Biochemist: The target is a SAP domain-containing protein from Dothideomycetes, or possibly one domain of it. Its helical site mixes asparagines and arginines with small hydrocarbon patches. How does a binder cover the greasy parts without stranding polar groups away from water?

The target: MAPTPSTTPSKTTNTTPKVPASSAASPGKEEIKDRLNRQENRTKAVNTNNIARVTNSQLTSADEKLQPLYSLKTNRPLDNFPPTAKNISRLSDIQLDAMLSGLEADRTGSKEQKVERLRMHLGLKPNPP

The starting 63-residue minibinder: MFLLEAVREAKRKGLSREKIRELGREMFFKQMKIPPSERELQKEKYKDNIDEQIEAILKVIRR

Predicted starting complex, target first:
Amino acid sequence: MAPTPSTTPSKTTNTTPKVPASSAASPGKEEIKDRLNRQENRTKAVNTNNIARVTNSQLTSADEKLQPLYSLKTNRPLDNFPPTAKNISRLSDIQLDAMLSGLEADRTGSKEQKVERLRMHLGLKPNPP
Amino acid sequence: MFLLEAVREAKRKGLSREKIRELGREMFFKQMKIPPSERELQKEKYKDNIDEQIEAILKVIRR
């Protein structure tokens, strides 16, 4: 005769009260450096684009050379940057989307809406309707 | 709103140069999307650069 002990009642608490500062989740030295570099690249690109926008706002002809804008993501000049305002409408939809993405601008809407959005980022006046 | 447009509008409204600089600094930090916890550190880092940009804009729109 062997009385079998009953199975322990399971007290399944699915709550994980792990709020301790188990600092294994702390970002490493390289992750902190990468965040600072990204912020610095963004800050530099914002600064460069503000200056370029001022120069572009002075242009009086669609044939004058545009100052290029820089990608906020990479701090490098946008690829396939149109050399003049006249060339903006010649950009493909793919080229427009890439440029707007680098400027962190909205990429929705018609091609005409994207062109106008890019003109605004360049410092150009809006096209009359 | 871009820094250029903010400064142009403030000039048109006849705001003082000091008010224009104040608005331009606010716009610059808004454009940079700096987290609130880092803003005070970045303000000191960039204050002279921002003022130079505002002065360049004021020179341009004088015409």

Structural biologist: Every structure and outcome here is computed by a prediction model, with nothing measured in a lab. Initially, binder helix 2 lies against target T43 and V46, and helix 3 runs along target N47, N50, I51 and V54. The binder's N-terminal end sits by target R53.

Biochemist: What happens with Q31→D/R63→L in the binder?

Structural biologist: The prediction is about level, so the start remains the running best. In helix 2, Q31 packs against target V46 and hydrogen-bonds to N50; the shorter aspartate has only a backbone hydrogen bond with target R42. Terminal R63 merely grazes target Q58, and leucine makes no lasting contact.

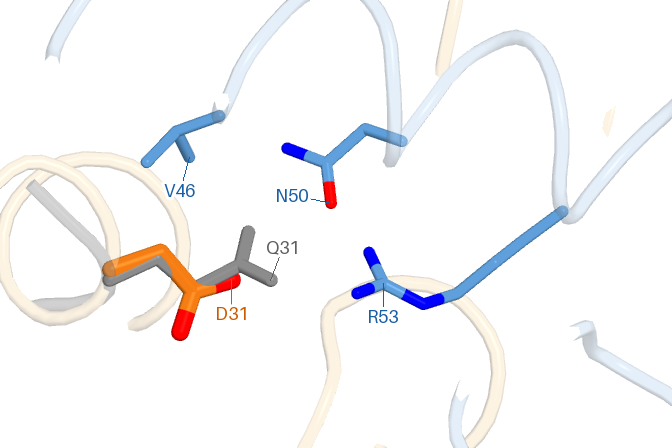
Q31→D near target V46, N50 and R53, with the old side chain gray, the new one orange and target residues blue. The close-ups each come from a single predicted structure, whose polar contacts are dashed; the text goes by what most predictions agree on, which may be fewer bonds.

Biochemist: And F2→W/Q31→L/P35→Y?

Structural biologist: That comes out behind in the prediction, with no reliable pose. F2 originally rests on target R53, M120 and H121, while loop residue P35 brushes target Q39. Tryptophan may be too bulky, and leucine lacks Q31's amide for target N50, but the causes cannot be separated.

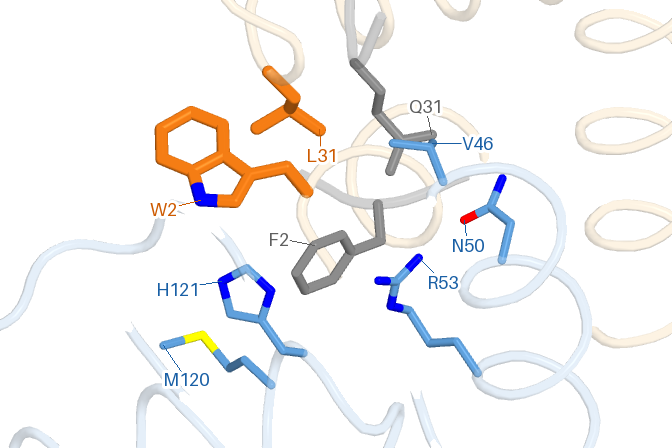
F2→W/Q31→L beside target V46, N50, R53, M120 and H121.

Biochemist: How does F28→Y/K33→G fare?

Structural biologist: It gives a predicted gain and becomes the running best. F28, in helix 2, hardly reaches the target, whereas tyrosine, with its added hydroxyl, packs against target N47 and hydrogen-bonds to it. Glycine in the following loop gives up a salt bridge with target E104 but removes a positive charge beside target R42. Binder Y46 also gains a hydrogen bond to target T43. Either mutation could be responsible.

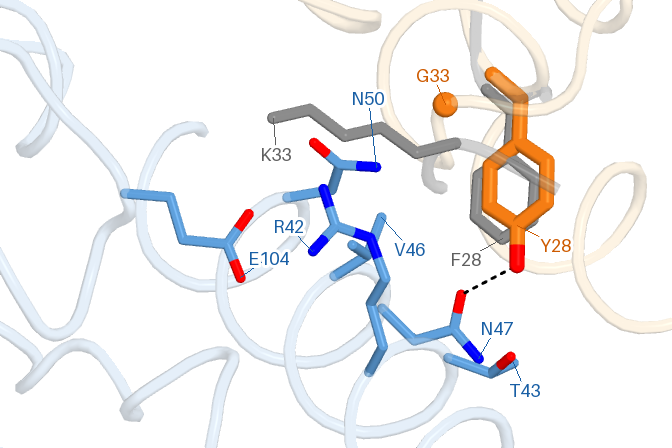
F28→Y/K33→G with target R42, N47 and E104.

Biochemist: What about L4→I/Y28→F/N49→G?

Structural biologist: A large predicted loss, without a dependable pose. Phenylalanine removes the hydroxyl available to target N47, isoleucine reshapes a helix 1 contact with target V54, and glycine may loosen helix 3. The start manages with F28, so the missing hydroxyl is unlikely to explain everything.

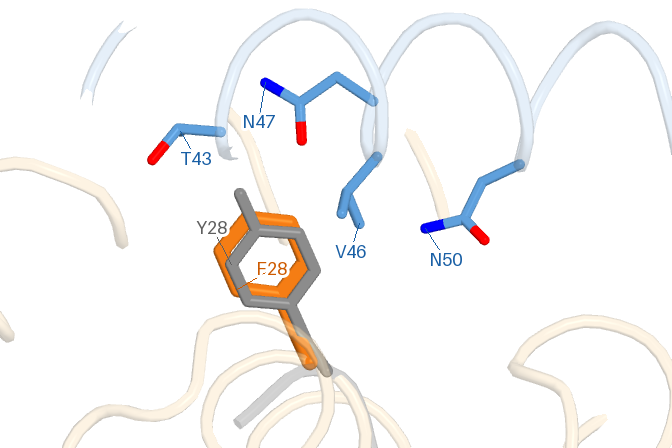
Y28→F near target T43, V46, N47 and N50.

Biochemist: And V60→I alone?

Structural biologist: Essentially a tie, so V60 stays. Both branched side chains pack against target V54 and Q58 from helix 3, although binder Y46 loses its hydrogen bond to target T43. There seems to be room for an extra carbon but no reward.

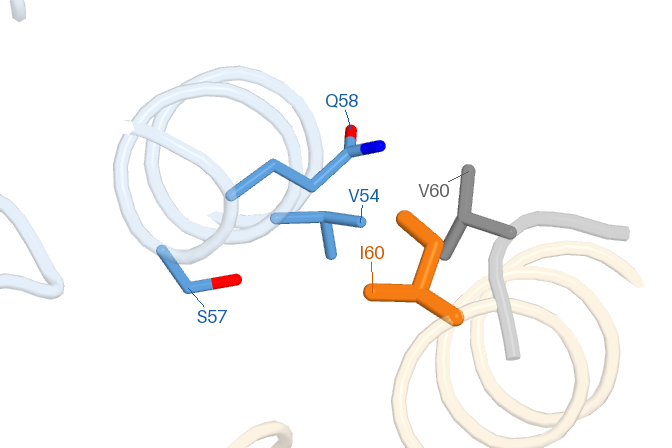
V60→I beside target V54, S57 and Q58.

Biochemist: Where does M32→R/I57→L land?

Structural biologist: Far behind in the prediction, with its placement uncertain. M32 in helix 2 covers target T43 and V46, and arginine would bring positive charge near target R42. Leucine also alters the shape that helix 3 presents to target V54, so either could contribute.

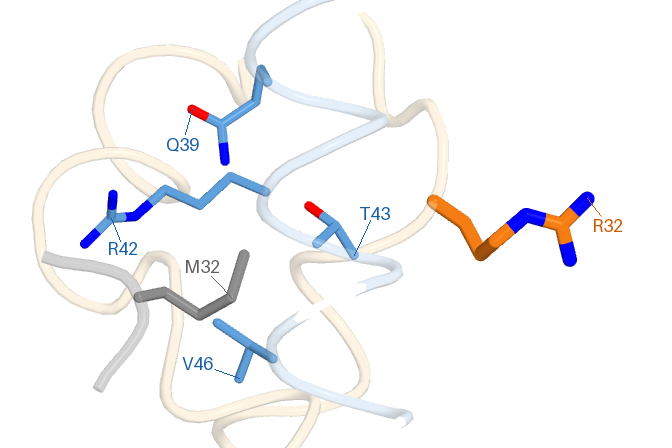
M32→R, overlaid on the earlier pose, near target R42, T43 and V46.

Biochemist: What does L3→Q do?

Structural biologist: It comes out far ahead in the prediction and is the new running best. Leucine in helix 1 packs against target N50, which glutamine only skims. Meanwhile helix 3 gains packing: binder N49 on target N47, binder E52 on target I51 and binder Q53 on target N50. Binder Y46 loses its hydrogen bond. Perhaps an amide suits this polar neighborhood and lets the binder settle differently; its own contacts don't explain the gain.

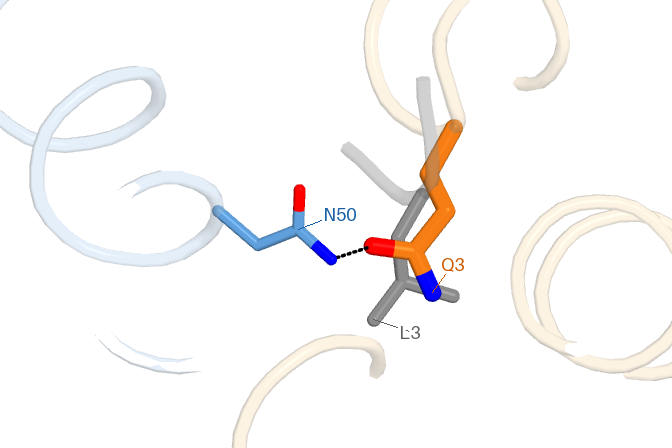
L3→Q beside target N50.

Biochemist: How about L4→Q/Y28→N/I57→Q?

Structural biologist: The predicted loss is large. Binder Q4 trades leucine's contact with target R53 for packing on V54 and a hydrogen bond to S57. Binder Q57 also meets target V54, and binder K45 gains a salt bridge with target E40. But the short N28 loses tyrosine's hold on target N47. That, or the removal of hydrophobic bulk, may outweigh the additions.

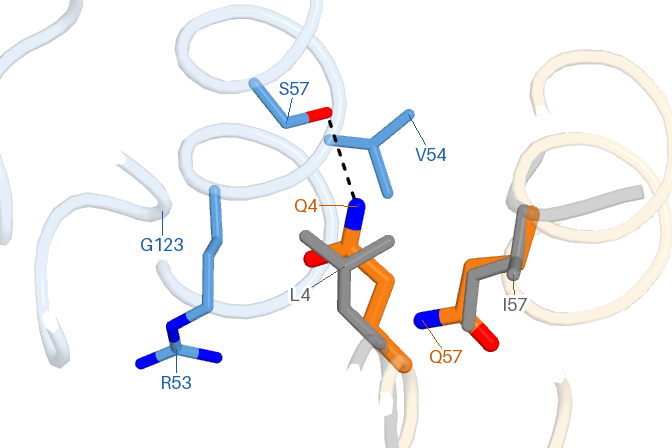
L4→Q/I57→Q near target R53, V54, S57 and G123.

Biochemist: And Q53→R on the binder?

Structural biologist: This single mutation falls far behind in the prediction, leaving no convincing pose. From helix 3, Q53 hydrogen-bonds to target N47 and N50 and packs against I51. Its amide both donates and accepts hydrogen bonds. Arginine's side chain only donates, and is probably too long for this spot.

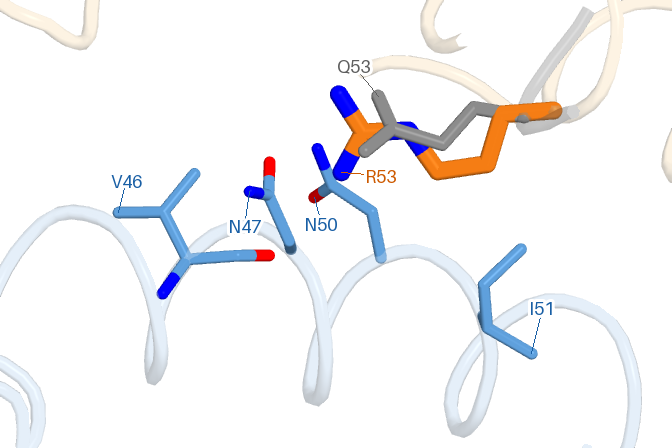
Q53→R, overlaid on the earlier pose, among target V46, N47, N50 and I51.

Biochemist: What comes of R8→H/Q31→Y?

Structural biologist: A large predicted loss, and the model cannot place the binder reliably. R8 in helix 1 only grazes target S57, while Q31 engages target R42, V46 and N50. A ring crowding that space is plausible, though histidine may contribute.

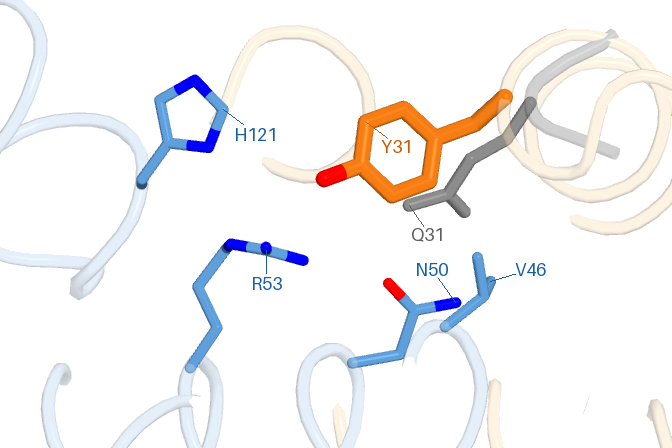
Q31→Y, overlaid on the earlier pose, near target V46, N50 and R53.

Biochemist: And F2→A/V60→M/R63→Q?

Structural biologist: That design comes out far behind in the prediction, with no trustworthy pose. In the running best, F2 has no persistent contact and R63 scarcely any. Suspicion therefore falls on methionine, which may fit target V54 and Q58 less neatly than compact valine, but it isn't isolated.

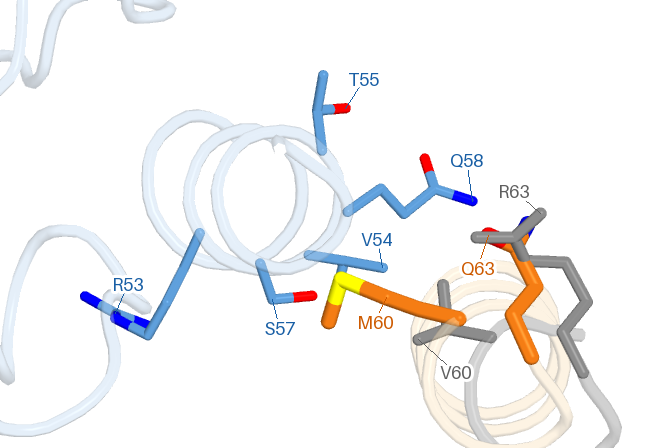
V60→M/R63→Q, overlaid on the earlier pose, near target V54, S57 and Q58.

Biochemist: How does Q3→Y/R8→F/M32→K do?

Structural biologist: The prediction shows a large loss and no settled pose. Rings replace polar side chains near target N50 and S57, and lysine puts a charge where methionine covers target T43 and V46. That echoes M32→R, though both come with other mutations.

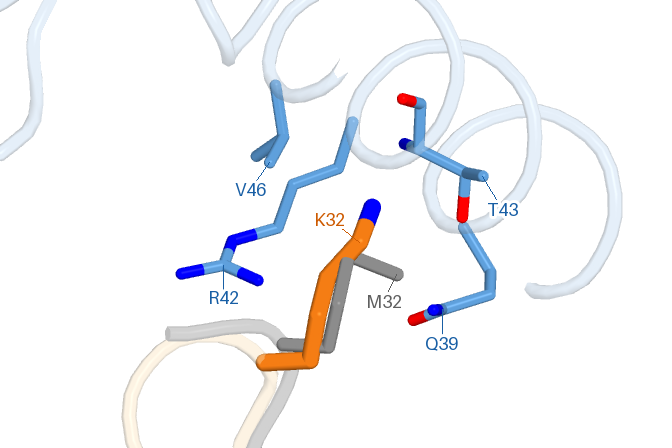
M32→K, overlaid on the earlier pose, near target R42, T43 and V46.

Biochemist: What about F2→Y/L4→K/A56→G?

Structural biologist: Far behind in the prediction, with the pose unresolved. L4 lies against target R53, which could repel lysine. Glycine removes the methyl group that A56 sets against target V54 and may weaken helix 3. The part tyrosine plays is unclear.

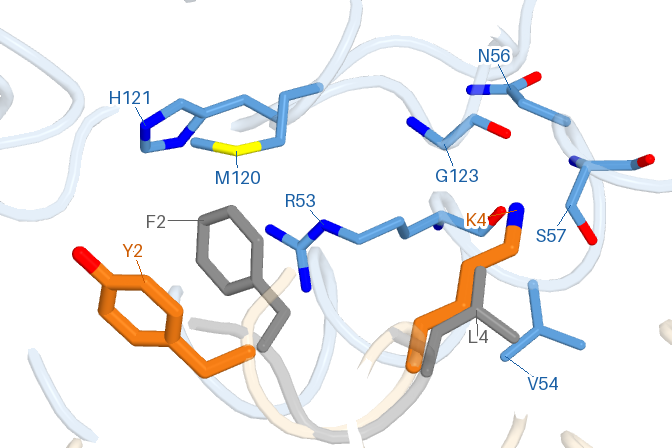
L4→K/F2→Y, overlaid on the earlier pose, near target R53, V54, M120 and H121.

Biochemist: And F2→Q/N49→I?

Structural biologist: Here the predicted loss is large, and no credible pose emerges. Binder N49 packs against target N47, where a branched hydrocarbon may suit less well than an amide. F2 lacks a stable target contact here, but could matter to the binder's own fold.

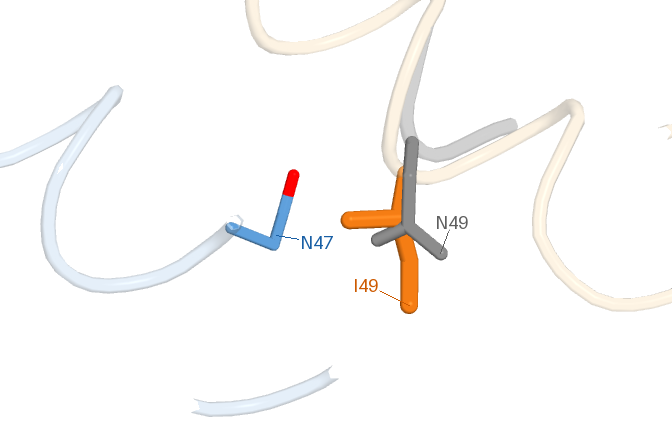
N49→I beside target N47.

Biochemist: What happens with K11→R/G24→V/L41→A?

Structural biologist: It comes out ahead in the prediction, and all three are carried into the running best. These positions, in helices 1, 2 and 3 respectively, make no sustained target contact before or after, so the effect is presumably indirect. Binder Y28 shifts its hydrogen bond from target N47 to the T43 backbone and packs against V46. Binder E52 leaves target I51 and hydrogen-bonds to N47.

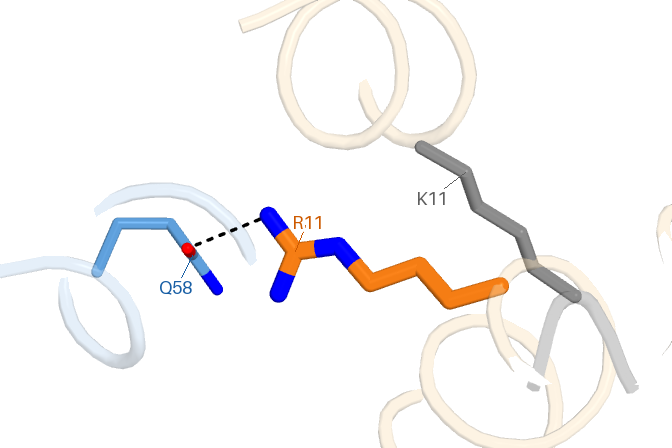
K11→R near target Q58, with the old binder overlaid on the new pose.

Biochemist: And E52→Q/Q53→E?

Structural biologist: A draw in the prediction, so neither is kept. Binder Q52 packs against target I51 instead of bonding to N47. Binder E53 keeps a hydrogen bond to target N50 but loses N47 and I51. Binder Y28 switches its bond back to target N47, which may compensate.

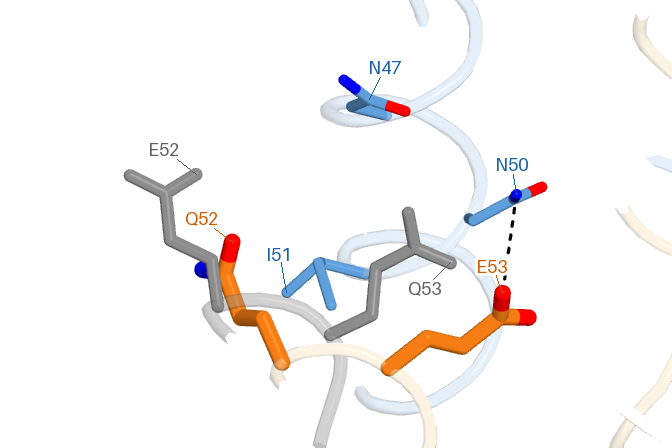
E52→Q/Q53→E beside target N47, N50 and I51.

Biochemist: Where does Q3→M/N49→E come out?

Structural biologist: Behind in the prediction. In the running best, Q3 now hydrogen-bonds to target R53 and the N50 backbone, and packs against N50 and V54. Methionine retains only the N50 packing. Binder E49 still meets target N47, although binder E52 loses its bond there. The missing Q3 amide is a likely contributor.

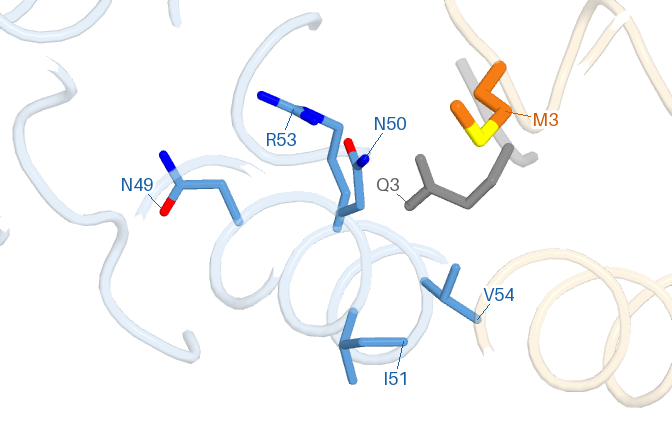
Q3→M near target N50, R53 and V54.

Biochemist: And Q3→S/N49→Q?

Structural biologist: That brings a large predicted loss. Serine holds none of Q3's contacts, while binder Q49 still packs against target N47. This suggests that position 3 needs reach as well as polarity, though the mutations come together.

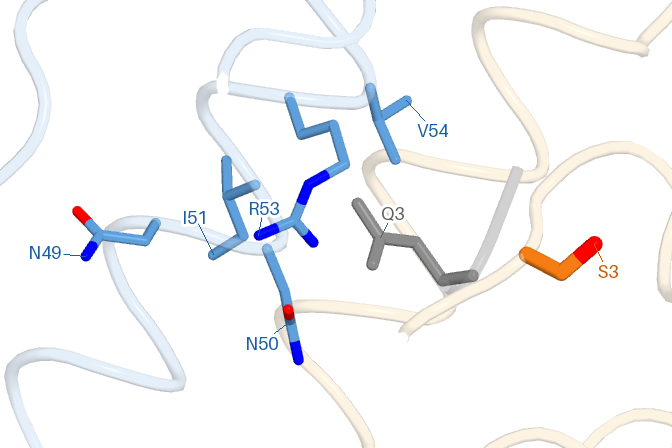
Q3→S near target N50, R53 and V54.

Biochemist: What about E52→Q/I57→E?

Structural biologist: It finishes far behind in the prediction. Binder Q52 loses contact, and binder Y28 and Q53 lose their hydrogen bonds to the target T43 backbone and N47, respectively. Glutamate packs against target V54, which I57 only brushes, but sets a charge against hydrocarbon. Since E52→Q also appears in a level design, I57→E is the likelier cause.

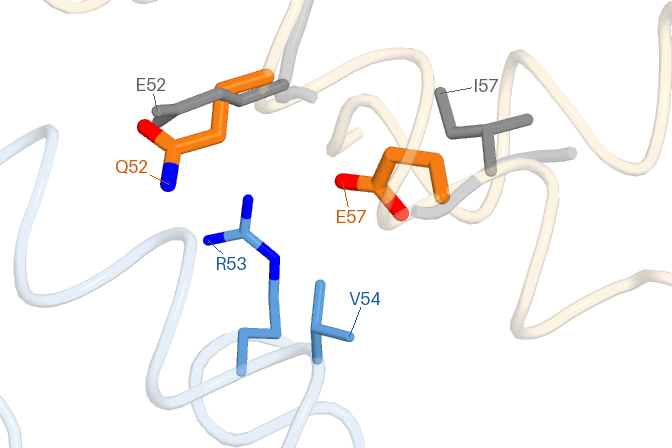
E52→Q/I57→E near target R53 and V54, with the old binder overlaid on the new pose.

Biochemist: Which design is best overall?

Structural biologist: The one carrying L3→Q/K11→R/G24→V/F28→Y/K33→G/L41→A. It comes out far ahead of the start in the prediction, with a confidently modelled interface.

Its sequence: MFQLEAVREARRKGLSREKIRELVREMYFKQMGIPPSEREAQKEKYKDNIDEQIEAILKVIRR

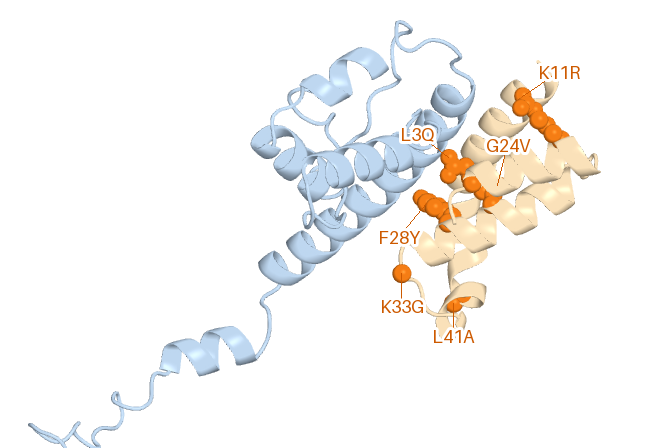
The final complex, with the target pale blue, the binder pale orange and side chains that differ from the start as orange spheres.

Biochemist: So what does this target want from a binder?

Structural biologist: The predictions favor polar side chains with enough reach around target N47, N50 and R53. Binder Q3 and Q53 have the clearest support, each from a single mutation. Binder Y28 bonds to the target T43 backbone, Q31 to target N50, and E52 to target N47, beside binder N49, though some substitutions at 31, 52 and 53 leave the prediction level.

Around that center, they favor hydrophobic cover: binder F2 on target R53 and M120, M32 and Y46 on target T43, A56 on target I51, and L4 and V60 on target V54, with isoleucine tolerated at 60.

They disfavor arginine at binder position 53. Less certainly, because those mutations come in groups, they argue against positive charge at 4 or 32, rings at 3 or 31, a short side chain at 3 or 28, glycine within helix 3, and replacing I57.